# Side-Chain Changes in a Minibinder for a Bacterial Protein-Tyrosine-Phosphatase

Target, a bacterial protein-tyrosine-phosphatase: MEKIVFVCLGNICRSPMAEFVMKDLVEKAGNESNFLIESRATSSWEHGNPIHSGTQTKLKEQKIAFDLQKGSQKISSEDFYEFDKIIAMDESNLENLRKMAPEGTSQKIAMLLEQGVPDPWFTGDFQETYQLVKTGCQRLLDEIV

Starting binder, 63 residues: QNREENLAELHAEYLDKGGDMSEAEFKEFLREFLKRNAGMTDIDLTDKFVDHAVRMYREWAAQ

Computed backbone of the complex, before any changes:
């Protein structure tokens, strides 16, 4: 079983989109039972808040199932040990994750895409976010399978 | 805590400090609030992020 966690600042826009896009990709590939896929935040600002409406709308448009009950959750020390891959959405996420990482876990941390995924909280562009997230998630799946 | 609760706490603390800060003073106050209460770092708190957060607070406070 491959255990993957996607991480962004707030866990309401980018990393939930990546979580449910990746779940959809592995399901459509017939591999759902071989993966545990979750998402987390580097901060607690959005703790408990639902997936951002922009992300929800994009997922619905693309006919991708998601969990309406999911709330934002900050990454824990236990998460660094539990997951095999810890995937940052941008360089600030990456730097913060490296500072938070317990000894022996930093090698699990990588970027989804070399250039990063711009934060739609600033851009308002959830289509751009979806396109980049899908590209990154498909590459990640291809590397594992 | 959700975003509404965080904005209300920010507002209450701002008023306790007199509620009369300059733009520069308010941005610095906001940075310190977010570091203390949300676990954000200087890496997260770019000028762009802070400007957006100020706009969000102002919109909330105007309601």
């Amino acid at each position: 079983m491959e255990k993957i966690v996607f991480v962004c600042l707030g866990n309401i826009c980018r990393s939930p989109m990546a979580e449910f896009v990746m779940k959809d990709l592995v399901e459509k590939a017939g591999n759902e039972s071989n993966f545990l896929i979750e998402s987390r935040a580097t901060s607690s600002w959005e703790h408990g808040n639902p997936i951002h409406s922009g992300t929800q709308t994009k997922l619905k448009e693309q006919k991708i199932a998601f969990d309406l009950q999911k709330g934002s959750q900050k990454i824990s020390s236990e998460d660094f040990y539990e997951f095999d891959k810890i995937i940052a959405m941008d360089e600030s996420n990456l730097e913060n994750l490296r500072k938070m990482a317990p000894e022996g876990t930093s090698q699990k941390i990588a970027m989804l895409l070399e250039q990063g995924v711009p934060d739609p909280w600033f851009t308002g562009d959830f289509q751009e976010t979806y396109q980049l997230v899908k590209t990154g998630c498909q590459r990640l799946l291809d590397e594992i399978v | 805590q959700n975003r509404e609760e965080n904005l209300a706490e920010l507002h209450a603390e701002y008023l306790d400090k007199g509620g009369d800060m300059s733009e520069a003073e308010f941005k610095e106050f906001l940075r310190e609030f977010l570091k203390r209460n949300a676990g954000m770092t200087d890496i997260d708190l770019t000028d762009k992020f802070v400007d957006h957060a100020v706009r969000m607070y102002r919109e909330w406070a105007a309601q």

The target site combined loop residues, including Leu9, Ser43, Ser44, Trp45 and Glu46, with the helical residues Ser92, Glu95, Asn96, Trp121 and Phe122. The binder's first two helices lay against target Trp45, the following loop reached target Ser92, Glu95 and Asn96, and the third helix faced target Trp121 and Phe122.

All structures and binding effects described here were computed, not measured. Each variant was built from the template, the best design up to that point, and compared with it.

## His52→Arg

Modelling of His52→Arg against the target placed it level with the template. In helix 3, histidine had packed against target Trp121 and Phe122. Arginine kept the Trp121 packing and hydrogen-bonded to that residue's backbone but left Phe122, while binder Asn2 gained contact with target His47. Gains and losses may have cancelled, and the template was unchanged.

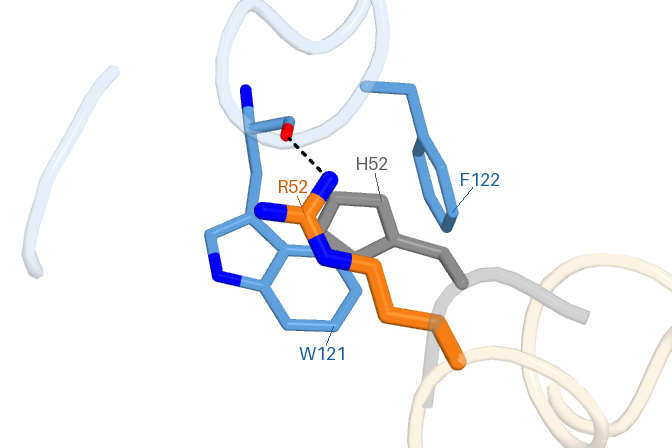
His52→Arg beside target Trp121 and Phe122, with the old side chain in gray, the new one in orange and target residues in blue. Throughout, dashed lines are the polar contacts of just the one model drawn; only those that persist from model to model count as bonds in the text.

## Phe33→Thr

Predicted binding with Phe33→Thr held. This helix 2 phenylalanine had only grazed target Trp45, and threonine made no lasting contact. The ring apparently contributed little, and the change was not adopted.

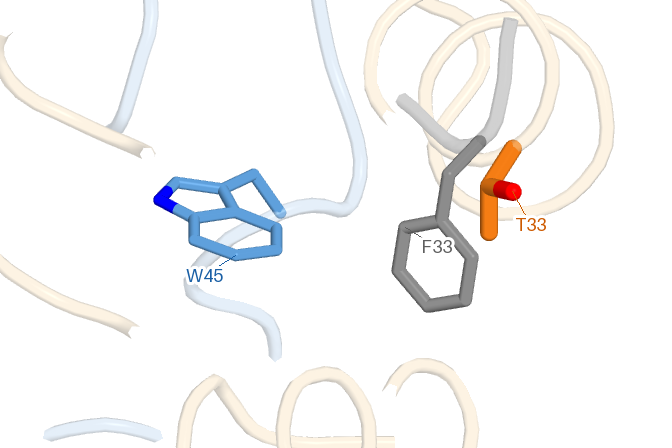
Phe33→Thr near target Trp45.

## Leu7→Phe

Leu7→Phe was predicted to give a better binder than the template. Leucine in helix 1 had no stable target contact, whereas phenylalanine packed against target Trp45. Binder Asn6 lost its packing and hydrogen bond to that tryptophan, but pairing two aromatic side chains presumably outweighed the loss. This variant became the template.

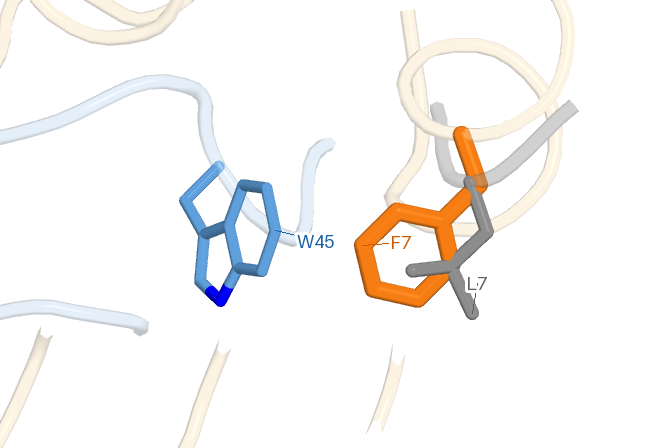
Leu7→Phe beside target Trp45.

## Asp44→Tyr

The modelled interface after Asp44→Tyr was much less stable, and the change was rejected. The loop aspartate had packed against target Leu9 and hydrogen-bonded to target Asn96. The variant could not be placed reliably, but a bulky, neutral ring seemed a poor substitute for a short carboxylate.

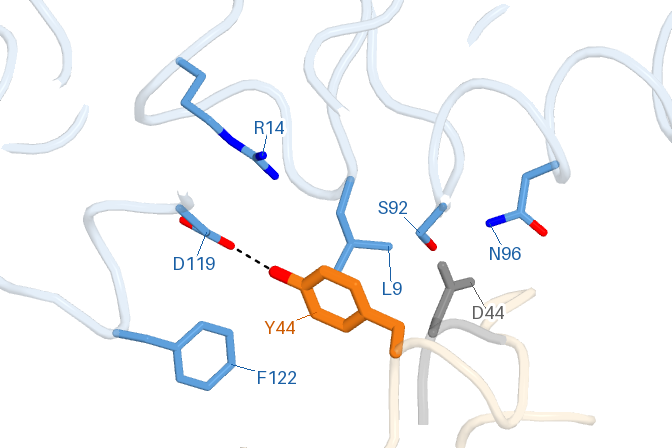
Asp44→Tyr among target Leu9, Arg14, Ser92, Asn96, Asp119 and Phe122.

## Phe49→Asn

In terms of predicted binding, Phe49→Asn was a step backward and was discarded. From helix 3, phenylalanine had contacted target Leu9, Trp45 and Phe122. No dependable pose emerged with asparagine, whose small polar amide was probably ill suited to these hydrophobic neighbours.

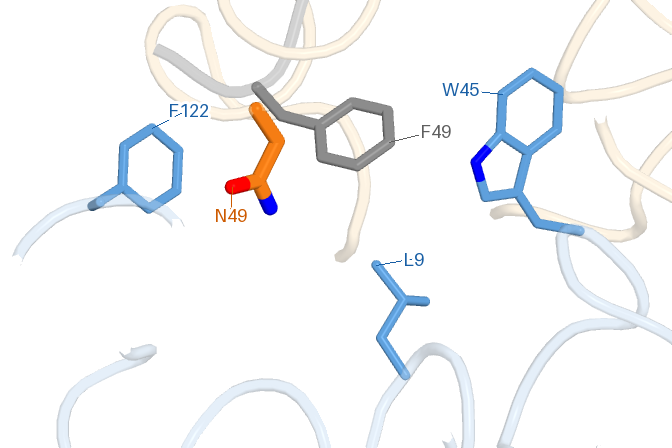
Phe49→Asn among target Leu9, Trp45 and Phe122.

## Asn2→Asp/Arg3→Phe/Ala38→Arg/Ile43→Phe

Modelling placed Asn2→Asp/Arg3→Phe/Ala38→Arg/Ile43→Phe far below the template, and none of the changes was kept. Asn2 had been peripheral, but Arg3 had formed a salt bridge with target Glu46, Ala38 had made backbone hydrogen bonds to target Ser44, and Ile43 had packed against target Ser92 and Glu95. With four changes and an uncertain pose, no single cause could be assigned.

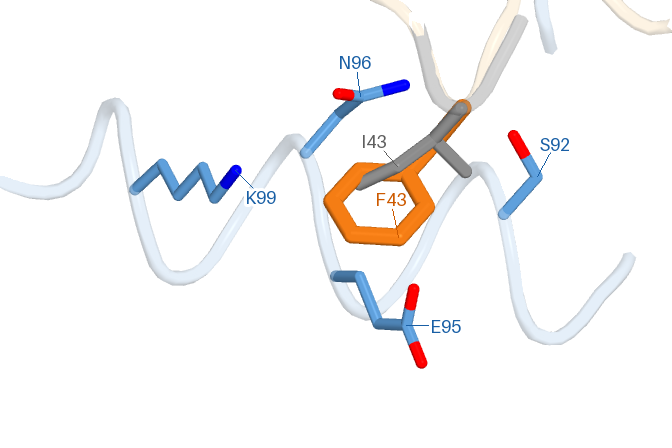
Ile43→Phe near target Ser92, Glu95, Asn96 and Lys99.

## Ile43→Gly

Predicted binding with Ile43→Gly worsened, so isoleucine stayed. Its packing against target Ser92 and Glu95 dwindled to a faint contact with Ser92. Binder Asp44 gained a hydrogen bond to that serine, but binder Ala38 lost one to target Ser44, and binder His52 left target Phe122. Glycine probably removed useful surface and loosened the loop.

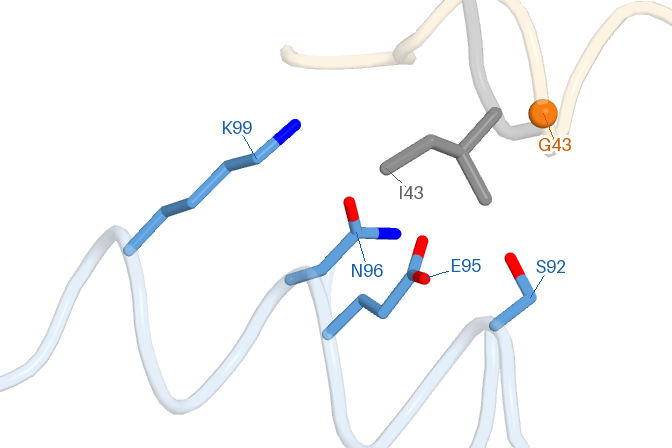
Ile43→Gly near target Ser92, Glu95, Asn96 and Lys99.

## Phe49→Ala

Phe49→Ala was predicted to give a far poorer binder and was set aside. The model found no reliable pose. Alanine is nonpolar, but its methyl group presumably could not fill the space between target Leu9, Trp45 and Phe122.

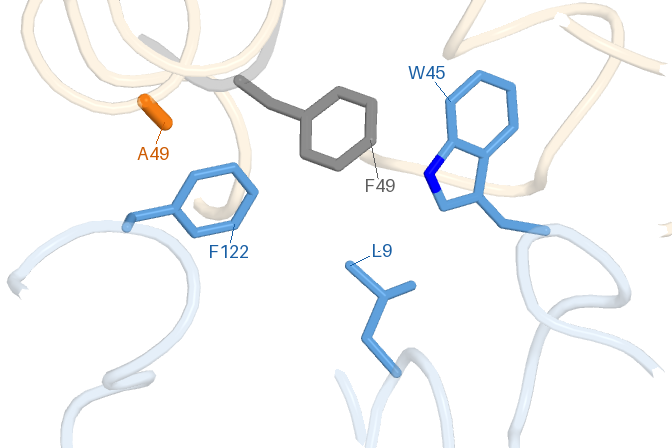
Phe49→Ala among target Leu9, Trp45 and Phe122.

## Arg3→Glu

The modelled interface after Arg3→Glu was less stable, and the template stood. In helix 1, arginine had packed against target Trp45 and Glu46 and paired with the latter's charge. The variant's pose was uncertain, but glutamate may have been repelled by Glu46.

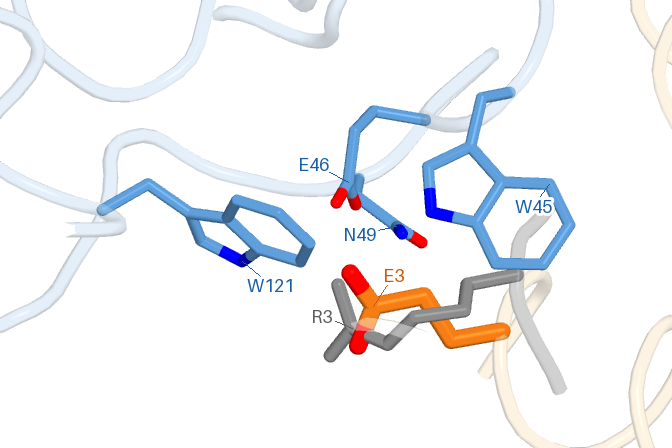
Arg3→Glu near target Trp45, Glu46, Asn49 and Trp121.

## Asn37→Asp/Met40→Leu

In terms of predicted binding, Asn37→Asp/Met40→Leu was an improvement and became the template. Position 37, in helix 2, only brushed target Ser44 before and after. In the loop, methionine had packed against target Leu9 and Trp45, whereas leucine packed against Leu9 and target Ser43. The branched, less flexible leucine may have fitted better, although neither change was tested alone.

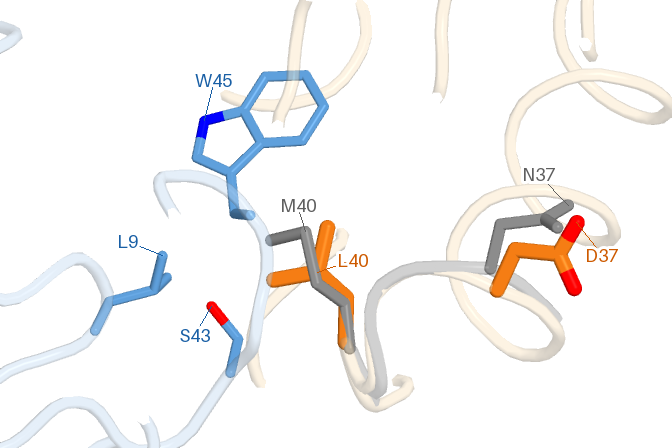
Met40→Leu and Asn37→Asp, with target Leu9, Ser43 and Trp45.

## His52→Arg

Modelling of His52→Arg on the updated template placed it far above that template, and it was carried forward. Arginine again traded packing on target Phe122 for a hydrogen bond to the target Trp121 backbone. This time binder Leu40 and Met56 gained contact with target Trp45, while binder Arg3 lost its backbone hydrogen bond to it and binder Ala38 its packing. Since the same change had been neutral earlier, its benefit apparently depended on the background, now containing Phe7, Asp37 and Leu40.

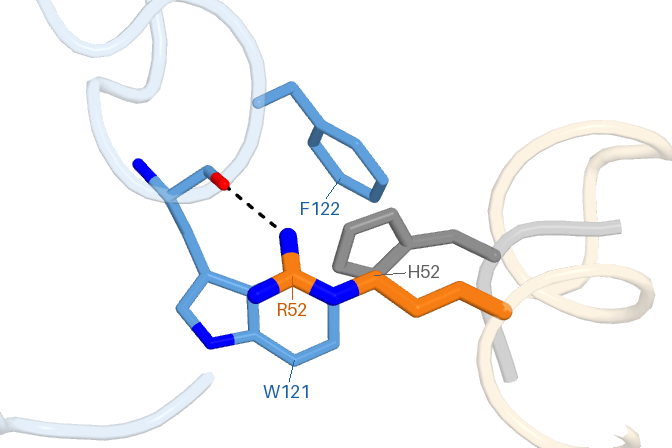
His52→Arg beside target Trp121 and Phe122.

## Phe7→Met

Predicted binding with Phe7→Met worsened sharply, so phenylalanine remained. Methionine scarcely reached target Trp45, and binder Ala53 lost contact with that residue, although binder Ala38 regained it. Together with the earlier leucine, this suggested that position 7 needed a broad, rigid ring more than hydrophobicity alone.

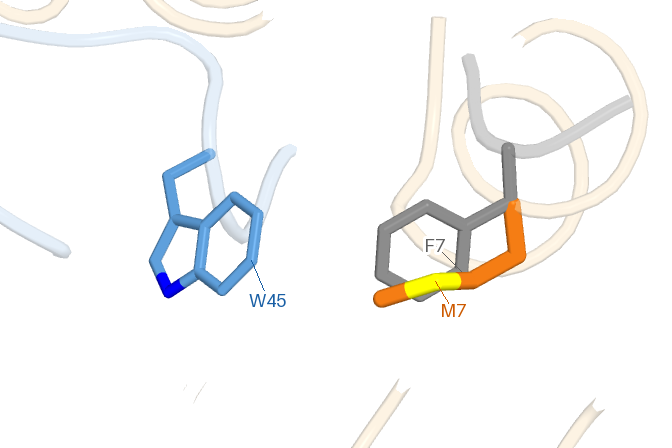
Phe7→Met beside target Trp45.

## Ile43→Lys

Ile43→Lys was predicted to give a far poorer binder and was rejected. Lysine still packed against target Ser92 and formed a salt bridge with target Glu95, and binder Asp44 gained a hydrogen bond to Ser92. However, packing on Glu95 disappeared, as did that of binder Leu40 on target Trp45. A flexible charged side chain, which is costly to take out of water, apparently could not replace compact nonpolar contact.

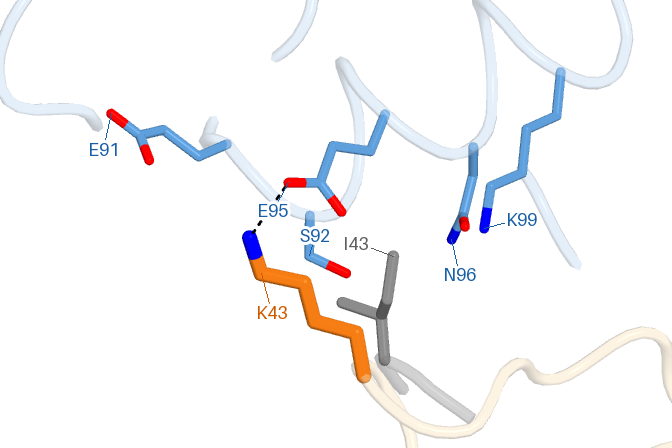
Ile43→Lys near target Glu91, Ser92, Glu95, Asn96 and Lys99.

## Asp20→Asn/Leu40→Met/Ile43→Ala/Arg52→His

The modelled interface after Asp20→Asn/Leu40→Met/Ile43→Ala/Arg52→His was much less stable, and the set was discarded. Loop position 20 stayed clear of the target. Methionine lost target Leu9, alanine only skimmed target Ser92 and Glu95, and histidine regained target Phe122 but gave up the hydrogen bond to target Trp121. Binder Met56 also left target Trp45. New hydrogen bonds from binder Arg3 and Asp44 evidently did not compensate, though the loss could not be traced to one change.

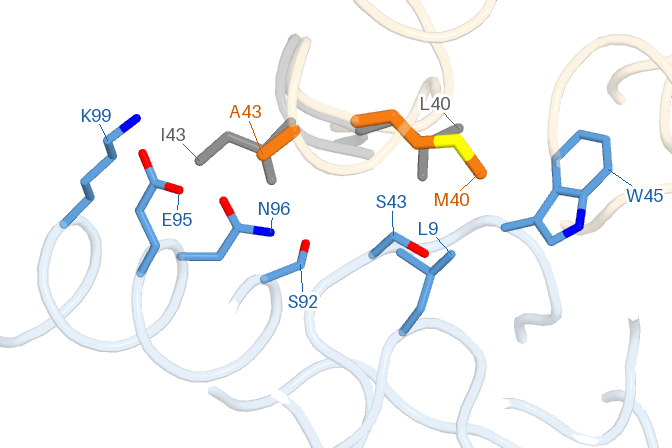
Leu40→Met and Ile43→Ala, with target Leu9, Ser43, Trp45, Ser92, Glu95, Asn96 and Lys99.

## Arg3→Phe/Glu23→Asp/Phe33→Thr/Ile43→Val

In terms of predicted binding, Arg3→Phe/Glu23→Asp/Phe33→Thr/Ile43→Val was an improvement, and all four changes entered the template. Phe3 gave up the salt bridge but packed against target Trp45 and Glu46 and restored the backbone hydrogen bond to Trp45. Binder Asn2 gained packing on Glu46 and a hydrogen bond to the target His47 backbone. Valine preserved isoleucine's contacts, and helix 2 positions 23 and 33 made none. The closer fit near the binder's N-terminus was a plausible cause, but no change was isolated.

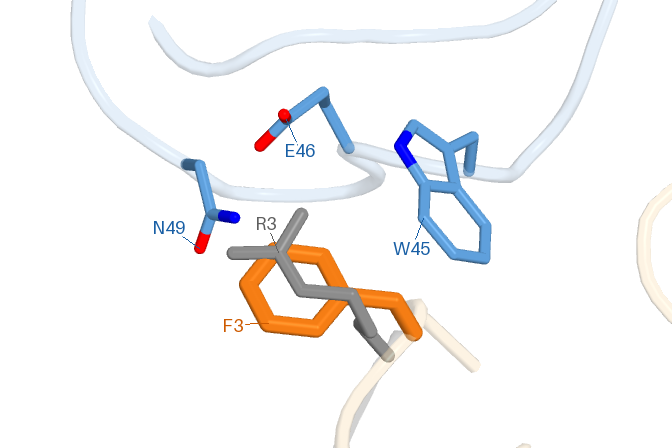
Arg3→Phe near target Trp45, Glu46 and Asn49.

## Ala38→Met/Phe49→Leu

Modelling placed Ala38→Met/Phe49→Leu below the template, and the pair was dropped. Methionine kept alanine's backbone hydrogen bonds to target Ser44. Leucine retained target Trp45 and Phe122 but lost target Leu9 and Trp121. Binder Phe7 and Met56 also left Trp45, and binder Phe3 left target Glu46. The smaller side chain at position 49 may have been responsible, although methionine could have contributed.

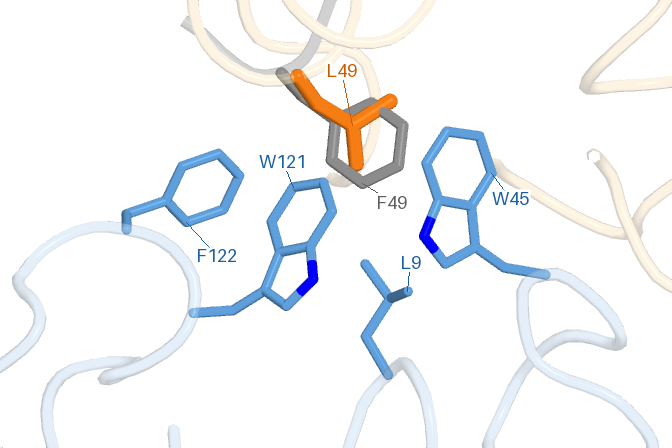
Phe49→Leu among target Leu9, Trp45, Trp121 and Phe122.

## Asp44→Gly

Predicted binding with Asp44→Gly worsened greatly, so aspartate was retained. No trustworthy pose was obtained. Glycine had no side chain to offer target Leu9 or Asn96, and its failure, alongside that of tyrosine, pointed to a need for aspartate's particular size and polarity.

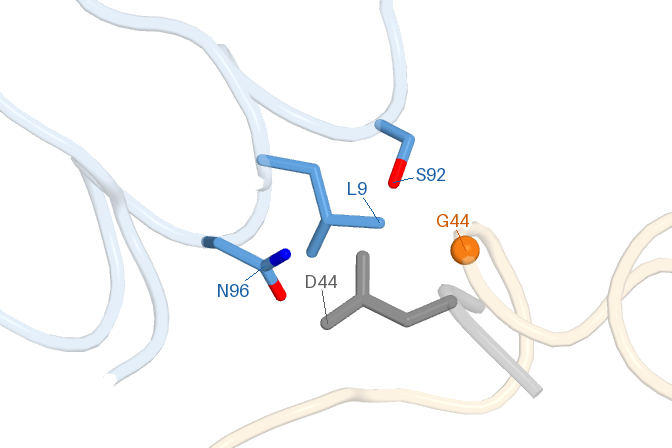
Asp44→Gly near target Leu9, Ser92 and Asn96.

## Val43→Glu/Asp44→Glu/Arg52→Glu/Met56→Lys

Val43→Glu/Asp44→Glu/Arg52→Glu/Met56→Lys was predicted to give a far poorer binder and was not kept. It put a negative charge where valine had met target Glu95, lengthened the side chain bonded to target Asn96, removed the arginine bonded to target Trp121, and added charge where methionine had packed against target Trp45 and Trp121. Any of these could have hurt, and the pose was too uncertain to distinguish them.

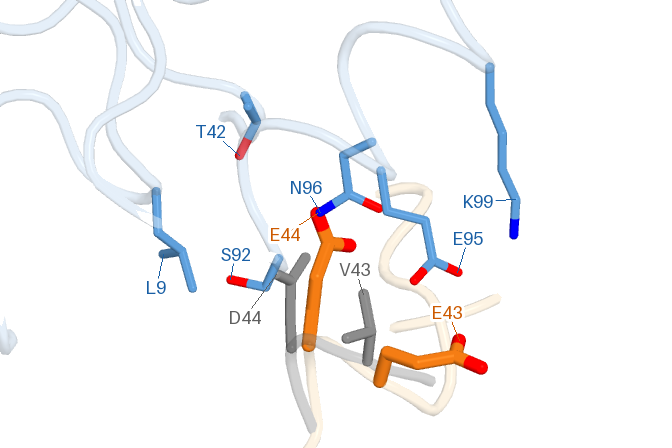
Asp44→Glu and Val43→Glu laid onto the template's pose, with target Leu9, Thr42, Ser92, Glu95, Asn96 and Lys99.

## Phe49→Tyr

The modelled interface after Phe49→Tyr was much less stable, and the change was rejected. Tyrosine kept the packing against target Leu9, Trp45, Trp121 and Phe122 and added a hydrogen bond to Trp45, while binder Asn2 lost its bond to target His47. These contacts did not explain so large a loss, though burying a hydroxyl among hydrophobic residues may have been costly.

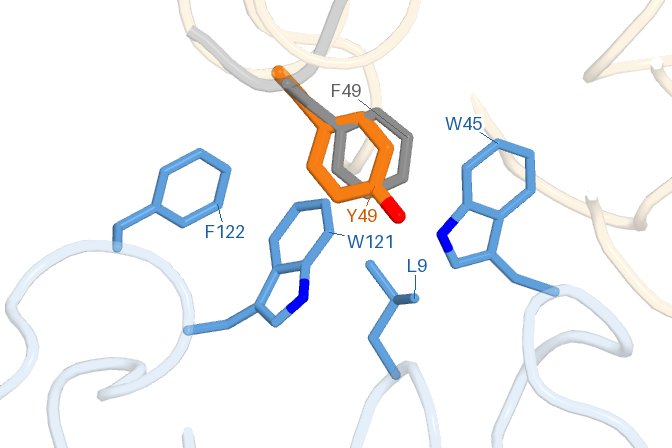
Phe49→Tyr among target Leu9, Trp45, Trp121 and Phe122.

## The resulting design

The best design carried Arg3→Phe/Leu7→Phe/Glu23→Asp/Phe33→Thr/Asn37→Asp/Met40→Leu/Ile43→Val/His52→Arg. It was predicted to bind far better than the starting binder, with a confidently modelled interface.

Final sequence: QNFEENFAELHAEYLDKGGDMSDAEFKEFLRETLKRDAGLTDVDLTDKFVDRAVRMYREWAAQ

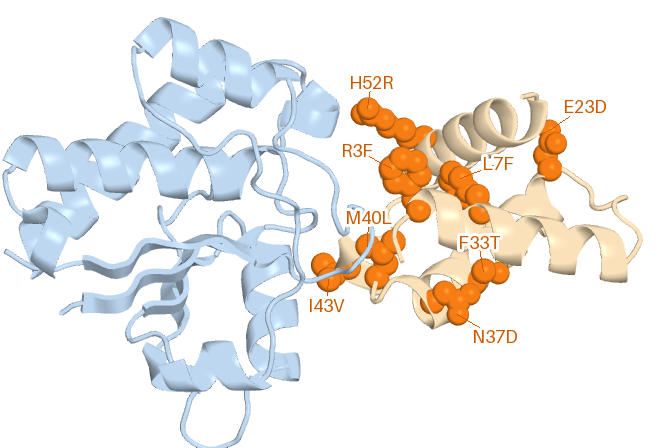
The final complex, with the target in pale blue, the binder in pale orange and side chains that differ from the start as orange spheres.

## What the predictions favored

The predictions favored surrounding target Trp45 with nonpolar side chains, supplied by binder Phe3, Phe7, Leu34, Leu40, Phe49, Ala53 and Met56. Phenylalanine outperformed leucine and methionine at position 7. At position 49, where it also reached target Leu9, Trp121 and Phe122, every smaller or more polar replacement fared worse.

In the binder's loop, the models preferred aspartate at position 44, bonded to target Asn96, and a branched nonpolar residue, isoleucine or valine, at position 43. Arginine at position 52, bonded to the target Trp121 backbone, was favored once other changes were in place. Binder Ala38 and Thr41 supplied further hydrogen bonds, to target Ser44 and Asn96 respectively.

The predictions argued against glycine at positions 43 and 44, lysine at 43, tyrosine at 44 and glutamate at 3. A new salt bridge or hydrogen bond was no guarantee of better predicted binding, particularly where it introduced a polar group into a position suited to nonpolar packing.